# Nanobody substitutions against a DNA ligase D phosphoesterase domain

The starting design is a nanobody (VHH) with no reliably predicted position on its target, a DNA ligase D 3'-phosphoesterase domain-containing protein from Nocardioides. The target sequence may cover just one domain of that protein. All structures and binding outcomes here are computational estimates, and none has been measured.

Target sequence: MSASIFVVQRHRATTLHFDLRLEVDGVLASWAVPKEPSTDPQVKRLAVQVDDHELAHATYEDENKSIWDHGTYDSLTEPDAATAIAAGHLKFELHGARLTGVFALTRTRMNGDPKNWILVKVSGHGG

Starting design: EVQLVESGGGLVQPGGSLTLSCAASGFTVSDYTMAWYRQAPGKKRELVAAIHRPGWILYMDSVKGRFTISRDNAKNSVYLQMNSLRAEDTAVYYCARLSREKPEPDSWGQGTLVTVSS

Structure prediction before any mutation:
């Protein structure tokens, strides 16, 4: 019943990237997104799945990592986000300051690597 | 030196309420993300709630709507209001300061026991 949180952290490592994190079952399911997430439905972003992070990591900032966006999300894929992520496709609605509306994460088999996903804004109700 | 001192734990019936307090010294609580963790017997210590800035707070799913974390900057203290307590909330509750150098706590209190039992 309670809304789950999301966060996008802007991370200046060797290269600039964005960490998208969704609260799922008390941890942060996480993807590294090399390019800035977009609300343009014509834009597709590579999202590389990384290890789950502890929930407290959502608030973490340092000199190289800052909160770029945060808010809540609703899973639109039945029966829940955990099952959807395991199956390789999650449709979800973001309620952030920068990112609003419906997005999809879909696992791709690019180069045979199961960690590669595509993040896209779903057209129709772009916020 | 950094110190975190919890208080307010005790025995409470299911459906009851408790307020936990965390008095901090050696640093300013508003400069850090402050958190409550808990550890039930036989389980790993887990995040319960965290407060980063005015208006941004996060809770674990099982406590959302029942627990409220808050901060009093004048008293340099952090609180956890626990309502509608359930047996599953029985644990030692710890106040923690989250590091600004690594994504983990760098300071802990000694803990205060909360027991929810008939």
């Amino acid at each position: 019943m309670s809304a789950s949180i999301f966060v996008v952290q802007r991370h200046r490592a060797t290269t600039l990237h964005f960490d998208l994190r969704l609260e799922v079952d008390g941890v942060l399911a996480s993807w590294a997104v090399p390019k800035e997430p977009s609300t343009d439905p014509q834009v597709k972003r590579l999202a590389v799945q990384v290890d789950d992070h502890e929930l407290a990591h959502a608030t973490y900032e340092d000199e190289n990592k800052s909160i770029w966006d945060h808010g809540t999300y609703d899973s639109l894929t039945e029966p829940d986000a955990a099952t959807a992520i395991a199956a390789g496709h999650l449709k979800f609605e973001l309620h952030g300051a920068r990112l609003t509306g419906v997005f999809a994460l879909t696992r791709t088999r690019m180069n045979g690597d199961p960690k590669n996903w595509i993040l896209v804004k779903v057209s129709g109700h772009g916020g | 030196e950094v110190q975190l001192v919890e208080s307010g734990g005790g025995l409470v019936q299911p459906g009851g309420s408790l307020t936990l307090s965390c008095a901090a010294s050696g640093f300013t609580v508003s400069d850090y993300t402050m958190a409550w963790y808990r550890q039930a017997p036989g389980k790993k210590r887990e995040l319960v709630a965290a407060i980063h800035r005015p208006g941004w707070i996060l809770y674990m799913d099982s406590v959302k709507g029942r627990f409220t974390i808050s901060r009093d900057n004048a008293k340099n203290s952090v609180y956890l209001q626990m309502n509608s307590l359930r047996a599953e909330d029985t644990a030692v509750y710890y106040c923690a300061r989250l590091s600004r150098e690594k994504p983990e706590p760098d300071s802990w209190g000694q803990g205060t026991l909360v027991t929810v039992s008939s």

Residues are numbered sequentially along each chain, without an antibody numbering scheme. Every substitution is in the binder, and each variant is built from and compared with the best design so far.

## W56S

W56 lies in CDR2, the second of the binder's three recognition loops, and has no assignable contacts while the pose is uncertain. Exchanging it for serine is computed to be unfavorable. The pose stays unresolved, and losing the large aromatic ring may leave less surface to bury against the target.

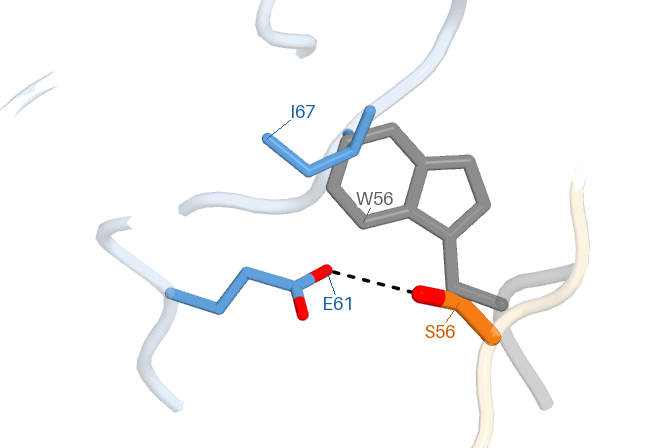
W56S near target E61 and I67, with the old binder overlaid on the new pose, the old side chain gray, the new one orange and target residues blue. The close-ups each come from a single predicted structure, whose polar contacts are dashed; a bond that most other predictions lack is treated as absent in the text.

## S99M

Methionine replaces the small, polar S99 of CDR3, whose partners are likewise unknown. The variant scores below the starting design. It has no dependable placement either, so contacts cannot explain the drop.

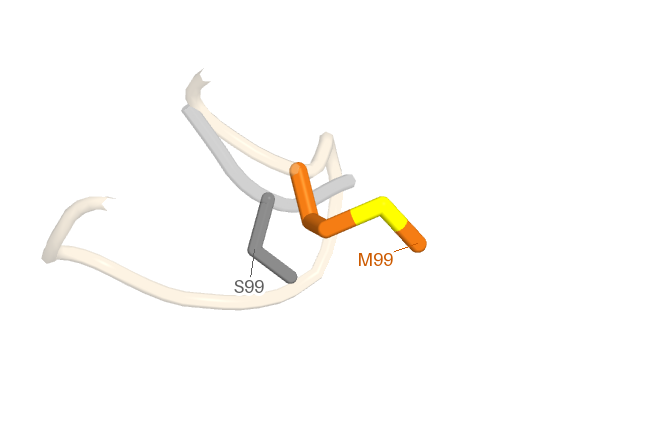
S99M, with the old binder overlaid on the new pose and no target residue near enough to draw.

## S99E

The same serine becomes a negatively charged glutamate. This variant underperforms in silico, and its docking remains uncertain. Since both a nonpolar and a charged replacement lose ground, the loop may prefer a small residue here.

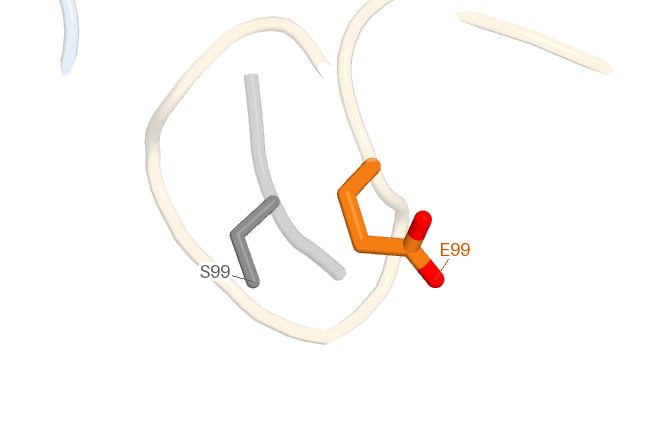
S99E, with no target residue close enough to show.

## T33Q

T33 in CDR1, which has no established target partner, changes to the longer glutamine. The substitution is predicted to be damaging. No trustworthy pose emerges, though the result suggests that polarity alone cannot stand in for threonine's compact, branched shape.

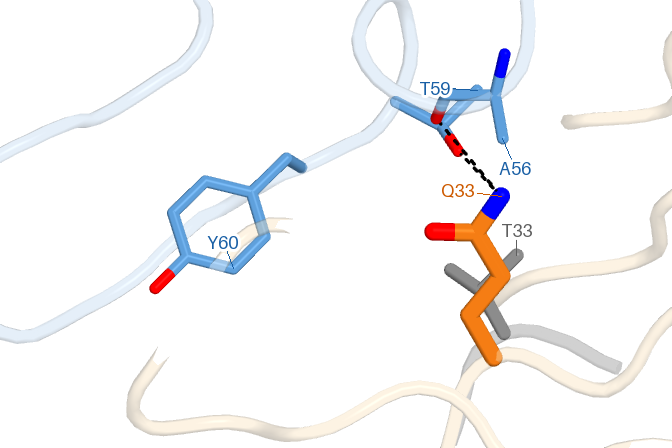
T33Q with target A56, T59 and Y60.

## P103A

Alanine takes the place of P103 in CDR3, another residue with undefined contacts. The variant scores below the starting design. Its placement is still unclear, but proline restricts the backbone, and removing it may loosen a useful loop shape.

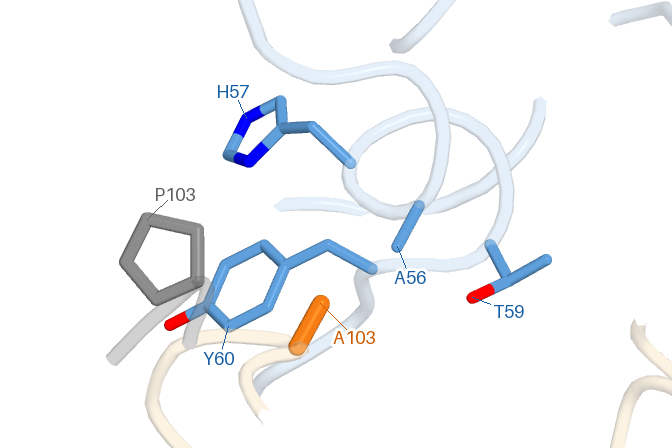
P103A with target A56, H57, T59 and Y60.

## T33H

Binder T33, still without known contacts, takes on the imidazole ring of histidine. The change is computed to be unfavorable. The complex remains ill defined, and, as with glutamine, the side chain may be too large for the position.

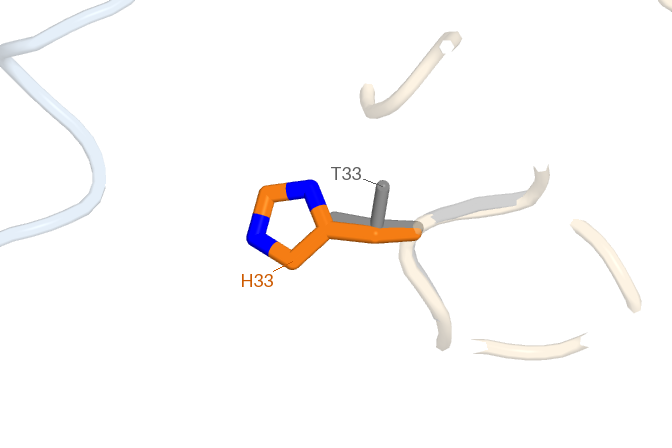
T33H, with the old binder overlaid on the new pose and no target residue within drawing range.

## Y59N

Y59, at the end of CDR2 and with no assignable partner, becomes the smaller asparagine. The variant underperforms the starting design in silico. It does not settle on the target, leaving it unclear whether the lost ring serves the interface or the nanobody's own fold.

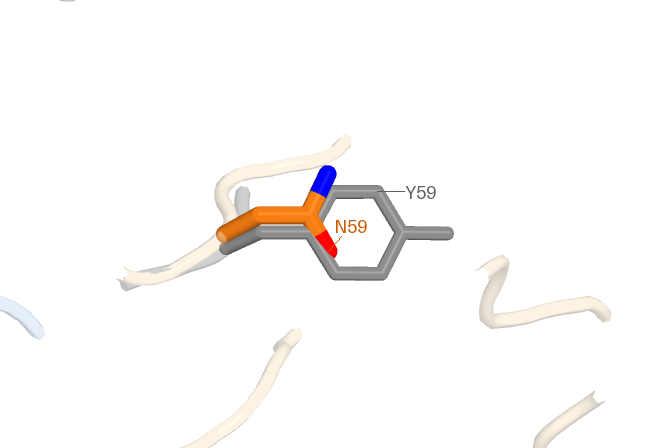
Y59N, with no target residue near enough to appear.

## E101W

Bulky tryptophan replaces the acidic E101 in CDR3, whose contacts are so far undetermined. This is predicted to be damaging, and the starting design remains the best design so far. The added aromatic surface brings no reliable pose, and the position may be better suited to a polar side chain.

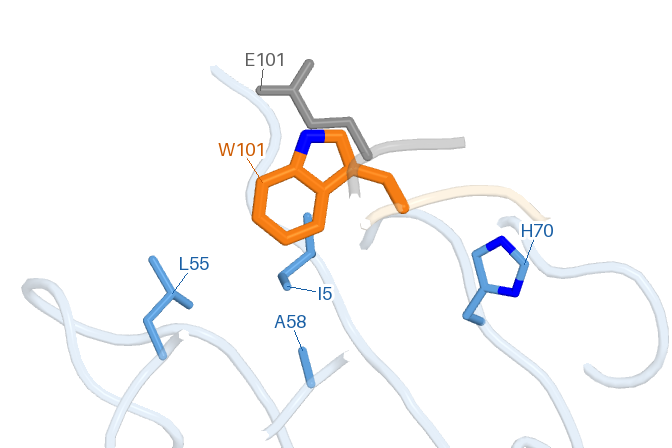
E101W with target I5, L55, A58 and H70, the old binder overlaid on the new pose.

## P54R

P54 in CDR2, with no defined contacts, changes to the flexible, positively charged arginine. The substitution is predicted to be advantageous and is carried forward.

The binder now has a credible pose, in which R54 forms a salt bridge with E61 in a target loop. Charge pairing is one possible reason for the gain. Another is that removing proline frees CDR2 to adopt a shape that fits the target, and this variant alone cannot separate the two.

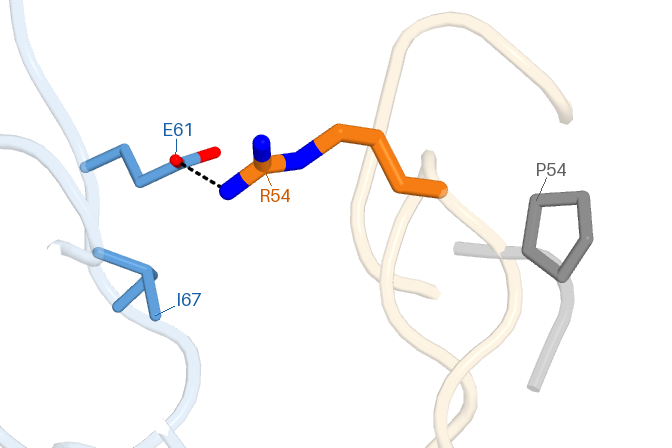
P54R with target E61 and I67, the old binder overlaid on the new pose.

## E101I

In the P54R design, binder E101 makes a backbone hydrogen bond with target Y60. Replacing it with isoleucine is computed to be strongly unfavorable. The binder loses its well-defined placement altogether. A nonpolar residue that branches close to the main chain may disturb the loop geometry behind that bond, and together with E101W the result suggests that hydrophobic bulk is unwelcome here.

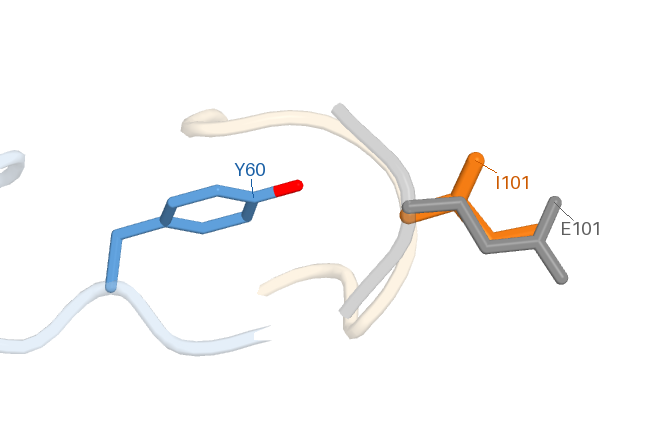
E101I with target Y60.

## R54V

Valine replaces binder R54, the salt-bridge partner of target E61. The substitution is predicted to be tolerated, scoring about level with the best design so far, which keeps its arginine.

V54 makes no consistent contact with the target. A residue that cannot form the salt bridge does about as well as one that can, so the gain from P54R probably owes more to removing proline than to adding charge.

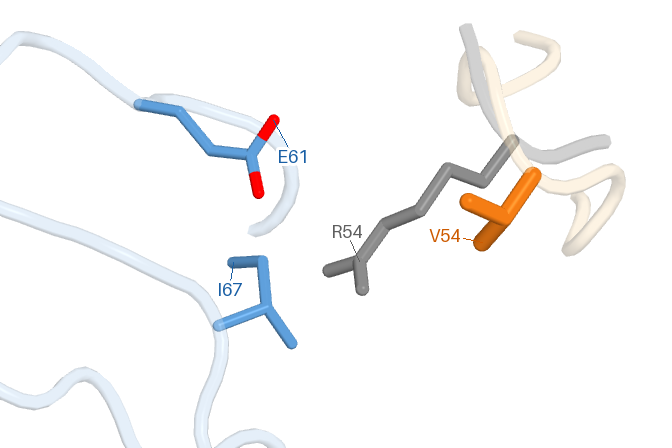
R54V with target E61 and I67.

## W56L

Binder W56 now rests against A58 and T59 in a target helix and against the target strand residues I67 and H70. With leucine in its place, the variant scores far below the best design so far. No reliable pose survives. Leucine is hydrophobic too, so the likely loss is the broad, flat indole ring, which can span the helix and the neighboring strand residues.

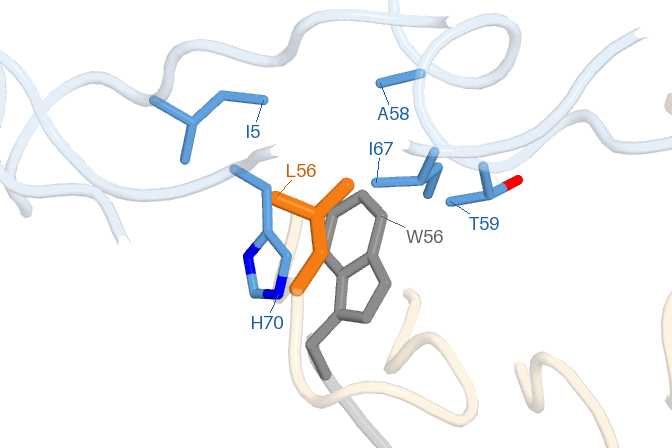
W56L with target I5, A58, T59, I67 and H70.

## L58I

L58 in CDR2 lies against L55 and T59 of the target helix and is exchanged for its isomer, isoleucine. The variant outperforms the best design so far in silico, and L58I is carried forward alongside P54R.

I58 keeps the contact with target L55 and, in this model, trades T59 for I5 on a target strand. Size and hydrophobicity hardly change, so the benefit probably comes from shape. Moving the branch point toward the backbone seems to fit the side chain better against these nonpolar partners.

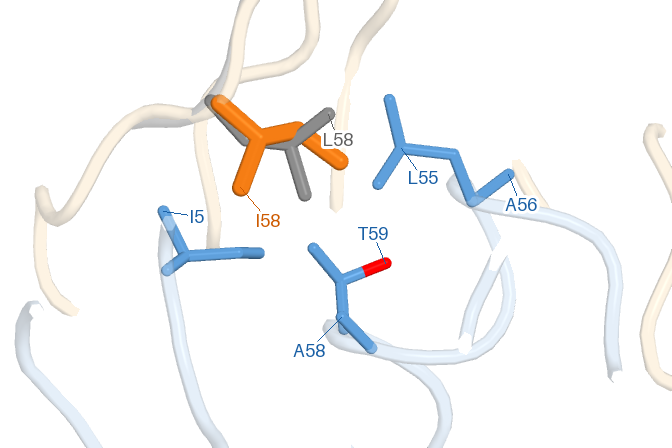
L58I with target I5, L55, A56, A58 and T59.

## R100K

R100 in CDR3 only grazes the target loop of Y60, E61 and D62. Changing it to lysine is computed to be roughly neutral, and arginine is retained. K100 brushes the same residues just as lightly, which suggests that arginine's guanidinium group has no special role. Both residues are positive, so the value of the charge itself is untested.

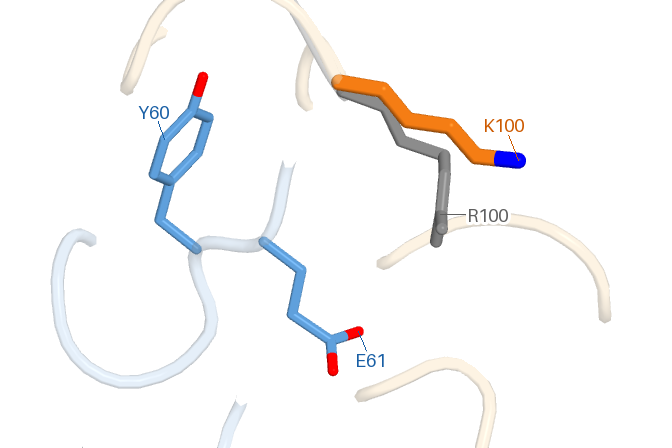
R100K with target Y60 and E61.

## W56L in the L58I background

Leucine replaces binder W56 in the design carrying I58, where the tryptophan contacts target I67 and H70. The substitution is predicted to be severely damaging, so W56 stays.

This time there is an interpretable pose, with L56 nestled among target I5, V7, A58, I67 and H70. Binder H52 gains contact with target I67, and binder R54 gains a backbone hydrogen bond to target H70. However, binder L47 loses touch with target L55, and binder E101 and K102 both lose their backbone hydrogen bonds to target Y60.

A plausible reading is that the nanobody shifts to seat the smaller side chain, drawing CDR2 in while lifting the framework and CDR3 away. A residue can look well packed even as the interface around it deteriorates.

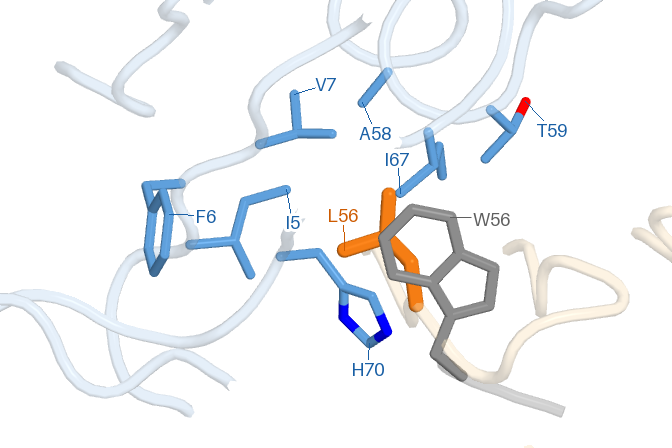
W56L with target I5, F6, V7, A58, T59, I67 and H70.

## L98M

L98, at the start of CDR3, makes glancing contact with A56 and T59 of the target helix. Replacing it with the unbranched methionine is computed to be favorable, and the substitution is kept. M98 only skims target A56, so direct contacts do not explain the gain. Its flexibility may help CDR3 settle against the rest of the nanobody.

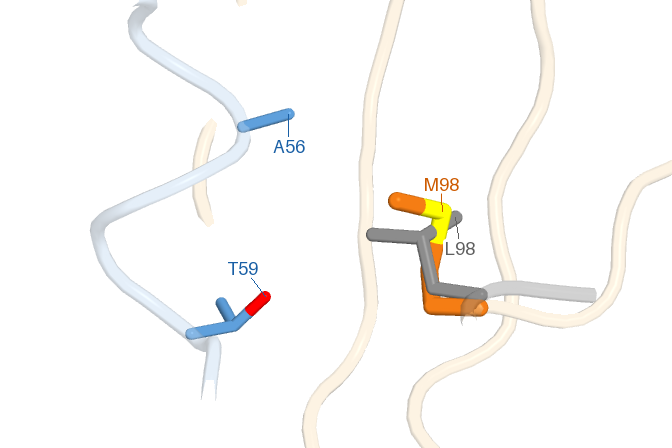
L98M with target A56 and T59.

## P54R, L58I and L98M together

The best design overall carries P54R, L58I and L98M. It scores far above the starting design, and its interface is predicted with confidence.

Final design: EVQLVESGGGLVQPGGSLTLSCAASGFTVSDYTMAWYRQAPGKKRELVAAIHRRGWIIYMDSVKGRFTISRDNAKNSVYLQMNSLRAEDTAVYYCARMSREKPEPDSWGQGTLVTVSS

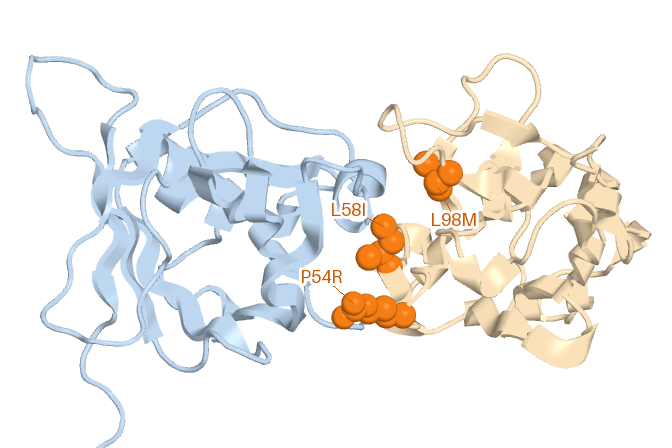
The whole final complex, with the target pale blue, the binder pale orange and the side chains that differ from the start as orange spheres.

## What the predictions favor against this target

The predictions favor a binder that covers the target helix from L55 to T59 and the strand residues beside it with well-fitted nonpolar side chains. In the final model, binder W56 lies against target V7, A58, T59 and H70, and tryptophan is preferred here to both serine and leucine. Binder I58 meets target I5, L55 and T59, with isoleucine favored over leucine. Framework L47 covers target L55 and A56, while compact binder T33 sits against target T59.

The adjoining target loop takes polar partners. Binder E101 and K102 make backbone hydrogen bonds with target Y60, and binder P103 rests on target H57 and Y60. Target E61 forms a hydrogen bond with binder H52 and a salt bridge with binder R53, which fills that role in place of R54 in the final model. At the edge of the site, binder K64 touches target S2 and pairs with target E23. Binder D61 puts a like charge near that same glutamate, a possible liability that no variant tests.

Positions with little direct contact also matter. The predictions favor methionine over leucine at binder position 98, and accept arginine or valine at 54 and arginine or lysine at 100. They argue most strongly against shrinking W56 or making E101 hydrophobic, and they also disfavor proline at 54. Enlarging binder T33 or S99 and making the Y59N or P103A substitutions are disfavored too, although those comparisons come from designs whose placement on the target is uncertain.